# Side-chain replacements in a minibinder against an Imm33 domain protein

The Imm33 domain-containing immunity protein of *Priestia megaterium* presents a site where nonpolar strand residues lie beside loops rich in carboxylates. An 82-residue minibinder faces the problem of covering this mixed surface, where displacing water is favorable in some places and costly in others.

Target sequence: MDYYFNTLVTVSNDILERNEFNFLLKDKPNEPNDSGWVIFSGYEEDEFTSHPDNFQVVALGVVLNVDDSILAFINESPLCAYERNEFGKFDRIHDYDWETYLSE

Starting binder sequence: KKRRAPSNLRLIYRLLIAYNNVLQKFQEAVDNGDEEEAEKVVEDFEKEVDDVKDEEEKEIFKKYLAELKALFEEVKEEKKAQ

Folding the sequences together gives this model.
Amino acid sequence: MDYYFNTLVTVSNDILERNEFNFLLKDKPNEPNDSGWVIFSGYEEDEFTSHPDNFQVVALGVVLNVDDSILAFINESPLCAYERNEFGKFDRIHDYDWETYLSE
Amino acid sequence: KKRRAPSNLRLIYRLLIAYNNVLQKFQEAVDNGDEEEAEKVVEDFEKEVDDVKDEEEKEIFKKYLAELKALFEEVKEEKKAQ
């Protein structure tokens, strides 16, 4: 079975509307086939991201159709976060506030 | 503190993945024509919702549960029409 069709990713609906993402984080998966990735356009306002209805779970293949450059780090161990830099390349965020994230 | 996720992101993520798993189990039961298993999936999810302690989380799960129950009623109505 194709890994790209069986692997689940949580995405902001804004990435599908813009065909673009610039920020993603990986949490520990705790359901079958969950990759742990949560992906954002980077343009979402706080109100948008406070509503579950503005997100959905999709197959990894959907994300790769938007941008396949994430394959370089897709299998990195959780917890990690990446943000697209001014040159269009994803850089790992080393000072991400995981303590606050985990408390939710 | 330097870089933060949107508020409540972990909660939202975990709710979405949990419900997606329930939907997959439900759809599999429906695809197999197993109405008893589909009902069990709904009942098991209802028990999970009843055990949720956080009120905001529980309200979101209640919405999901209502959606799942509506899907199950559609399955039962289709069977009656045969």

All structures and outcomes here come from computation, and none from experiment. Each variant is built on and compared with the baseline, the best design so far. Replaced residues belong to the binder, and the partners they touch belong to the target.

## 1. Y13→K + N20→H

In the binder's first helix, Y13 touches target T10, D27 and V38 and hydrogen-bonds to D34, while N20 rests on V57. The variant comes out ahead in the prediction and becomes the baseline. K13 forms a salt bridge with D34, hydrogen-bonds to N30 and the K28 backbone, and lies over G36 and V38. H20 covers L8 as well as V57. Charge pairing and wider nonpolar coverage may both contribute.

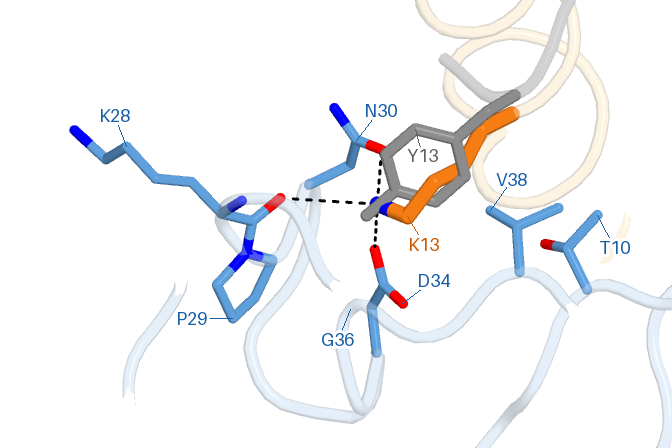
Y13→K beside target K28, N30 and D34, with the old side chain gray, the new one orange and target residues blue. Each close-up shows one of several predicted models, with close polar atoms joined by dashes; the text goes by what most predictions agree on, which may be fewer bonds.

## 2. P6→L + L9→P + R10→E + I12→F

P6, in the binder's opening loop, touches target F40 and T49. In the helix, L9 covers V38, F40 and F55, R10 pairs with D27, and I12 meets P52 and F55. The prediction puts this variant far behind. L6 and F12 find additional partners, but P9 leaves the nonpolar patch and E10 loses the salt bridge. Proline may disturb the helix, and glutamate probably repels D27.

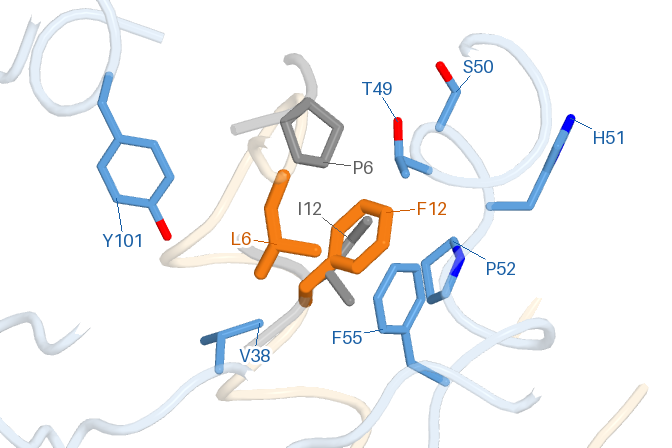
I12→F and P6→L near target V38, T49, P52 and F55.

## 3. K13→R + Q24→A

Binder K13 pairs with target D34, while Q24 only grazes N33. The result is about level with the baseline, which stays. R13 keeps the salt bridge and the bond to the K28 backbone, and A24 has no lasting partner. Either long cation appears to suit position 13.

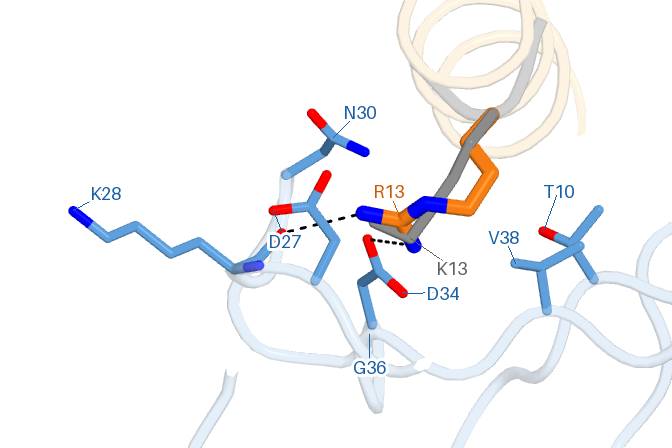
K13→R among target T10, K28, D34 and V38.

## 4. P6→K + R10→M

Binder P6 sits against target F40 and T49, and R10 pairs with D27 while leaning on Y101. This variant comes out behind in the prediction. K6 merely brushes Y101, and M10 touches both former partners without a charge. Lost loop packing and the missing salt bridge are both plausible causes.

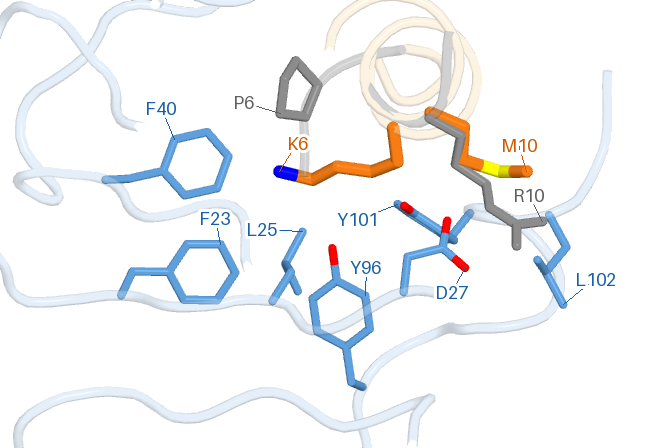
P6→K and R10→M near target D27, F40 and Y101, with the old binder overlaid on the new pose.

## 5. R10→S + I17→K

Binder R10 engages target D27 and Y101, while I17, two turns along, lies among L8, E31, D34 and V57. The pair falls far behind in the prediction. No reliable binding arrangement emerges, so contacts cannot explain the result. Removing a salt bridge while placing a charge beside nonpolar residues could be responsible.

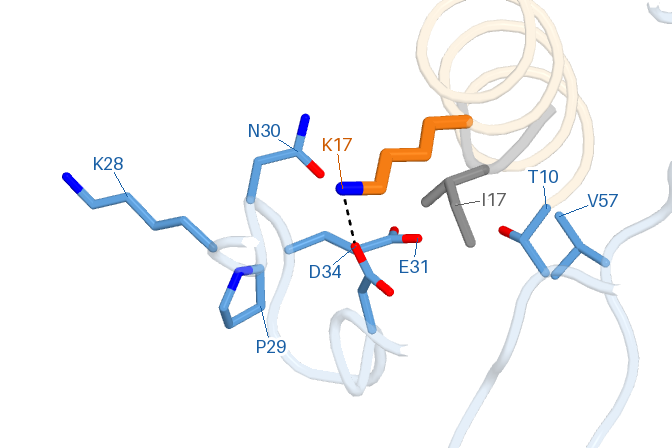
I17→K with target E31, D34 and V57.

## 6. P6→Y + S7→Q + R10→M + K13→M

Binder P6 touches target F40 and T49, S7 grazes E104, and R10 and K13 pair with D27 and D34. In the prediction, the variant ends far behind. Y6 hydrogen-bonds to Y96 and Q7 to the E104 backbone, but neither methionine can form a salt bridge. The new loop bonds apparently cannot offset the lost charge pairs.

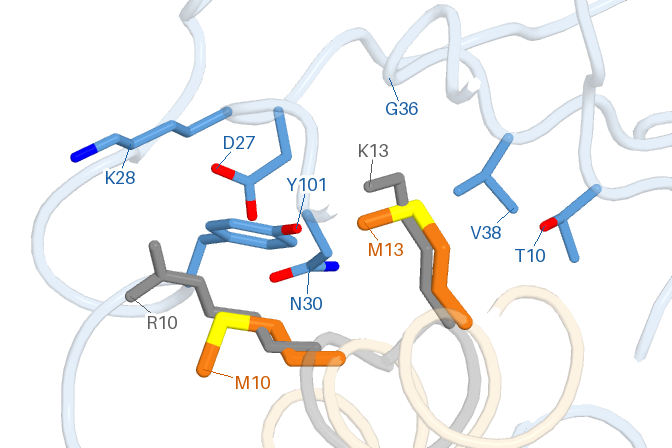
K13→M and R10→M near target D27, G36, V38 and Y101.

## 7. R3→Y + P6→G + K13→R + N21→K

In the binder's loop, R3 pairs with target E83 and touches F23, G42 and I93, while P6 meets F40 and T49. K13 pairs with D34, and N21 hydrogen-bonds to N33. The prediction shows little change, and the baseline is kept. Y3 still lies against F23, G6 makes only faint contact, R13 holds D34, and K21 pairs with E31. Gains along the helix may balance losses in the loop.

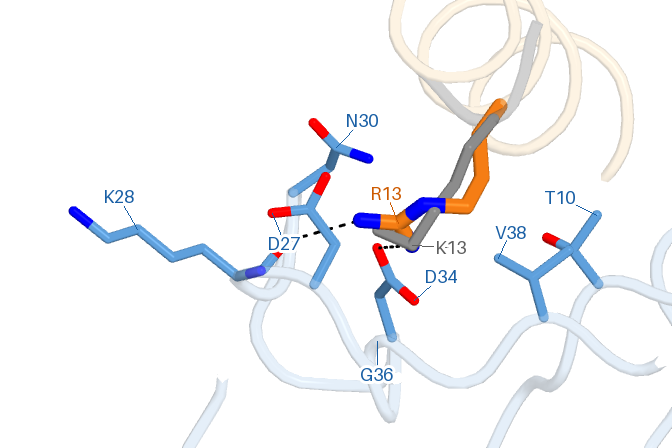
K13→R beside target K28, D34 and G36.

## 8. R3→H + K13→S + R14→F + L16→H

Binder R3 and K13 pair with target E83 and D34, R14 touches N30, and L16 rests on F55. Together the replacements come out behind in the prediction. F14 and H16 keep their neighbors, but H3 loses its salt bridge and the short S13 only hydrogen-bonds to T10. Removing positive charge from this acidic site is a likely cost.

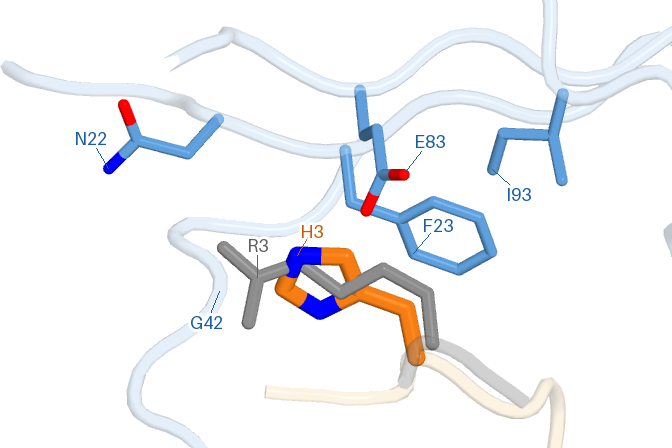
R3→H near target F23, G42 and E83.

## 9. R3→L + A5→L + R10→Y + I12→V

Binder R3 and R10 pair with target E83 and D27, the A5 backbone bonds to Y96, and I12 covers P52 and F55. The prediction places this combination behind. L3 and L5 lie against F40 and Y10 makes broad contact, yet both salt bridges and the Y96 bond disappear, and V12 misses F55. The added packing seems a poor substitute.

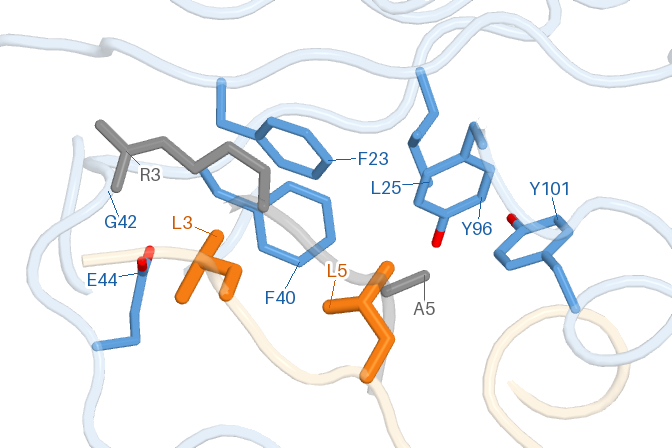
R3→L and A5→L with target F23, F40 and Y96.

## 10. R3→G + L9→M + I17→V + H20→T

Binder R3 pairs with target E83, L9 covers V38, F40 and F55, and I17 and H20 share L8 and V57. This variant comes out roughly even and is not carried forward. G3 gives up most contact, but M9 retains its patch and adds Y101. V17 stays beside E31 and D34, and T20 keeps L8 and V57. These helix positions appear to tolerate modest, uncharged replacements.

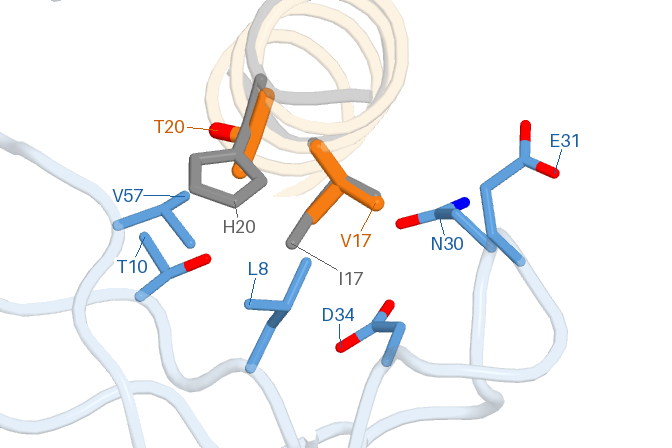
I17→V and H20→T near target L8, E31 and V57.

## 11. I17→R + N21→T

Binder I17 lies among target L8, E31, D34 and V57, and N21 bonds to N33. The predicted result is far behind the baseline. R17 trades its packing for a hydrogen bond to N30, T21 has no stable partner, and binder R10 loses D27. Despite the nearby acids, a long cation seems to fit poorly at position 17, although its effect is not isolated.

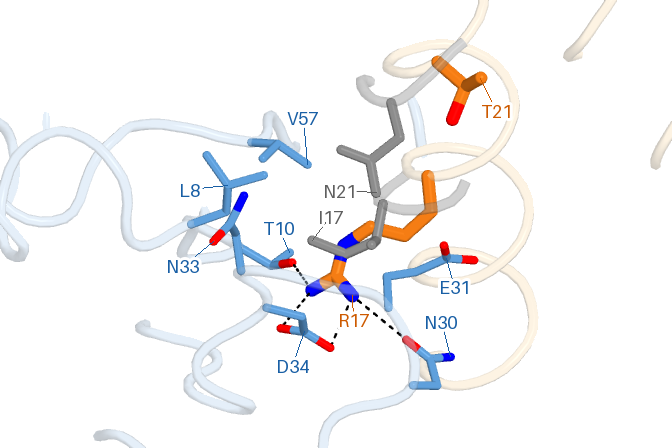
I17→R and N21→T beside target L8, N30, N33 and V57.

## 12. R10→Y + I12→H

Binder R10 engages target D27 and Y101, and I12 spans P52 and F55. These replacements land behind in the prediction. Y10 hydrogen-bonds to N30 and the K28 backbone, while H12 touches only P52. Binder K13 picks up a salt bridge to D27, which apparently does not make up for the lost arginine and reduced F55 coverage.

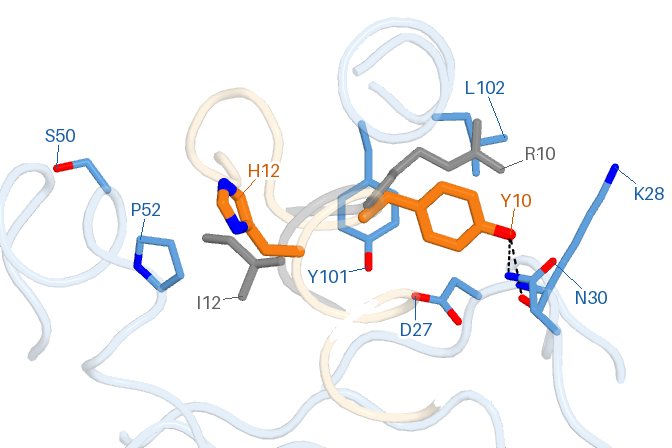
R10→Y and I12→H with target D27, K28, N30 and P52.

## 13. L9→I + I17→K

Binder L9 sits on target V38, F40 and F55, and I17 reaches L8, E31, D34 and V57. The variant comes out far behind in the prediction. Its placement is too uncertain to assign contacts. Lysine at 17, shared with variant 5, is a suspect, though the altered branching at 9 may also matter.

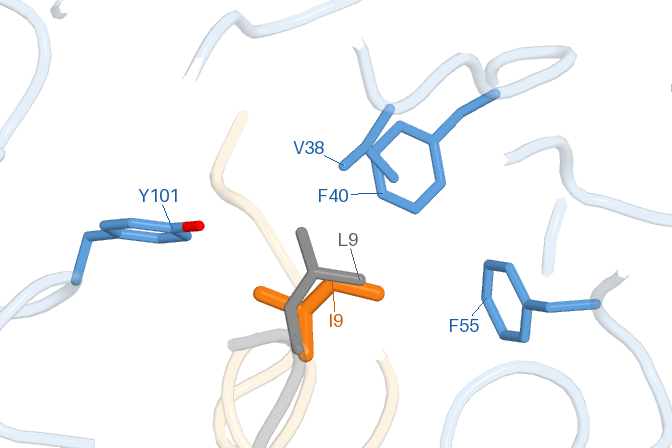
L9→I near target V38, F40, F55 and Y101.

## 14. N8→Q + K13→N + L16→Y + I17→M

Binder N8 has no lasting partner, K13 pairs with target D34, L16 touches F55, and I17's neighbors include L8 and V57. The prediction leaves this set far behind. There is no dependable complex to inspect, so lost charge at 13 and extra bulk at 16 are only possible explanations.

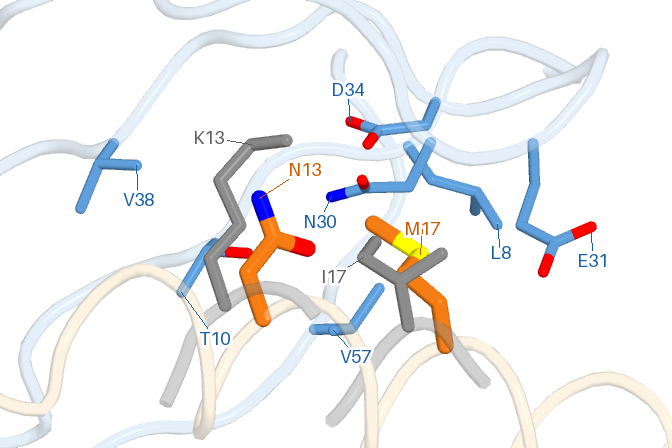
I17→M and K13→N with target L8, D34, V38 and V57.

## 15. L9→A + R10→Y + K13→H + I60→L

Binder L9 covers target V38, F40 and F55, R10 and K13 pair with D27 and D34, and I60 in the third helix grazes P52. This design finishes behind in the prediction. A9 touches only Y101, Y10 and H13 meet the acids without salt bridges, and L60 changes little. Reduced nonpolar burial and charge pairing probably both count.

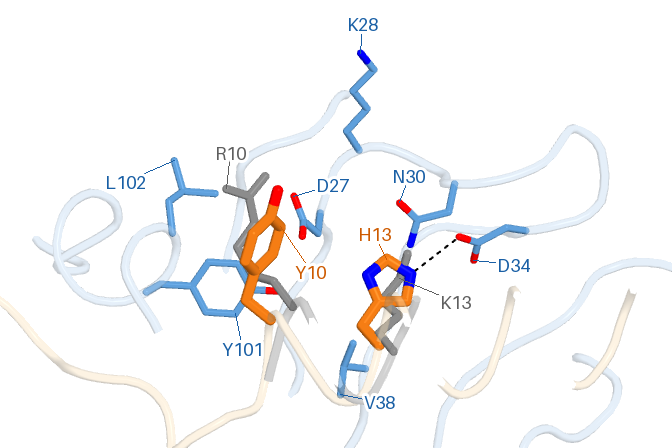
K13→H and R10→Y beside target D27, N30, D34 and Y101.

## 16. R10→H + I17→M

Binder R10 pairs with target D27, and I17 contacts L8, E31, D34 and V57. In the prediction the pair comes out behind. M17 keeps the same neighbors, whereas H10 hydrogen-bonds to D27 and Y101 without a salt bridge. That exchange is the likelier cost, although binder K13 also loses its bonds to K28 and N30.

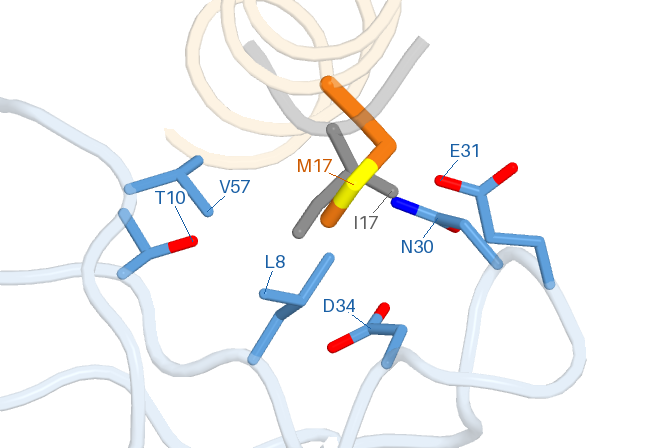
I17→M among target L8, E31, D34 and V57.

## 17. P6→G + A18→Q

Binder P6 rests on target F40 and T49, while A18 has no regular contact. The variant is neither clearly ahead nor behind, so the baseline stands. Binder G6 and S7 make backbone hydrogen bonds to T49 and S50, and Q18 skims E31. A more flexible loop may recover through its backbone what it loses in packing.

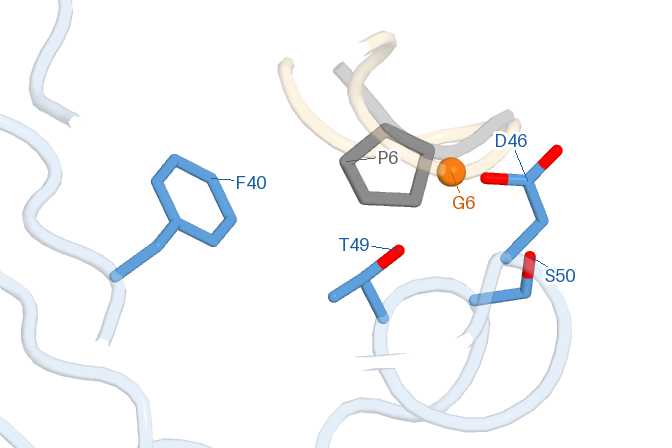
P6→G near target F40, T49 and S50.

## 18. K1→S + I17→M + K63→T + E67→R

Binder K1 and E67 lack steady partners, I17 lies among target L8, E31, D34 and V57, and K63 pairs with D53 from the third helix. This variant comes out ahead in the prediction, and all four replacements enter the baseline. S1 hydrogen-bonds to E83 and touches I93, while M17 preserves the earlier packing. R67 takes over the D53 salt bridge, with T63 alongside. The new terminal contact and the removal of an acid near D53 may both help, but no replacement can be credited alone.

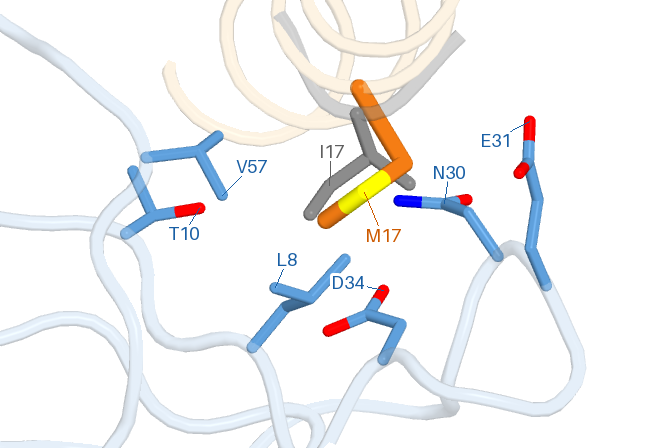
I17→M with target L8, E31, D34 and V57.

## 19. P6→Y + K13→S + L16→M + R67→Y

Binder P6 touches target F40 and T49, L16 covers F55, Q56 and V57, and K13 and R67 pair with D34 and D53. Against the updated baseline, the prediction falls far behind. M16 keeps its neighbors, but Y6 loses F40, and S13 and Y67 make little or no contact. Binder R3 also releases E83, so lost charge pairing across the site is a likely cause.

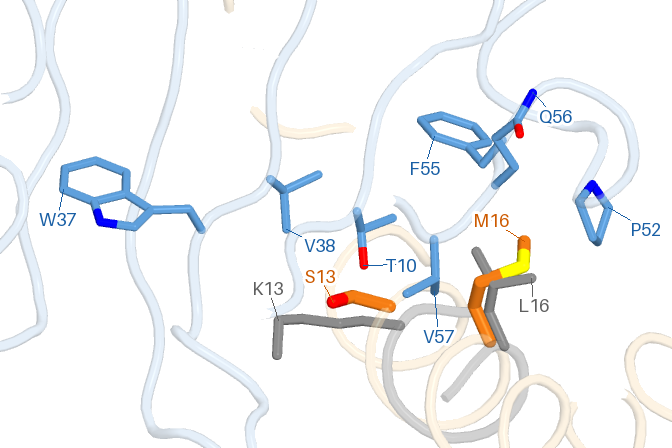
L16→M and K13→S near target T10, V38, F55 and V57.

## The resulting design and the target's preferences

Variant 18 is the best design overall, far ahead of the start in the prediction and with a confidently modelled interface. It carries K1→S + Y13→K + I17→M + N20→H + K63→T + E67→R.

Final binder sequence: SKRRAPSNLRLIKRLLMAYHNVLQKFQEAVDNGDEEEAEKVVEDFEKEVDDVKDEEEKEIFKTYLARLKALFEEVKEEKKAQ

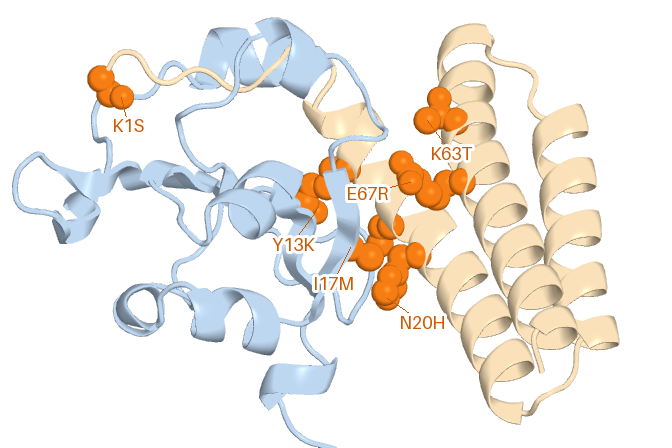
The final complex, with the target pale blue, the binder pale orange and side chains that differ from the start as orange spheres.

The predictions favor a first helix that lays nonpolar side chains across the target's strands. Binder position 9 suits leucine or methionine against V38, F40 and F55, with I12 and L16 also covering F55. Position 17 accepts isoleucine, methionine or valine, and position 20 accepts histidine or threonine beside target L8 and V57.

Around this core, the predictions favor long cations that reach specific target acids: arginine at binder position 10 for D27, lysine or arginine at 13 for D34, and a third-helix cation such as R67 for D53. The opening loop appears more forgiving, since some variants without binder R3 or P6 stay level.

The changes to avoid are removing the charge at 10 or 13, placing lysine or arginine at 17, and putting proline or alanine at 9. Each accompanies a poorer prediction wherever it is tried, though always together with other replacements, so these preferences remain inferences.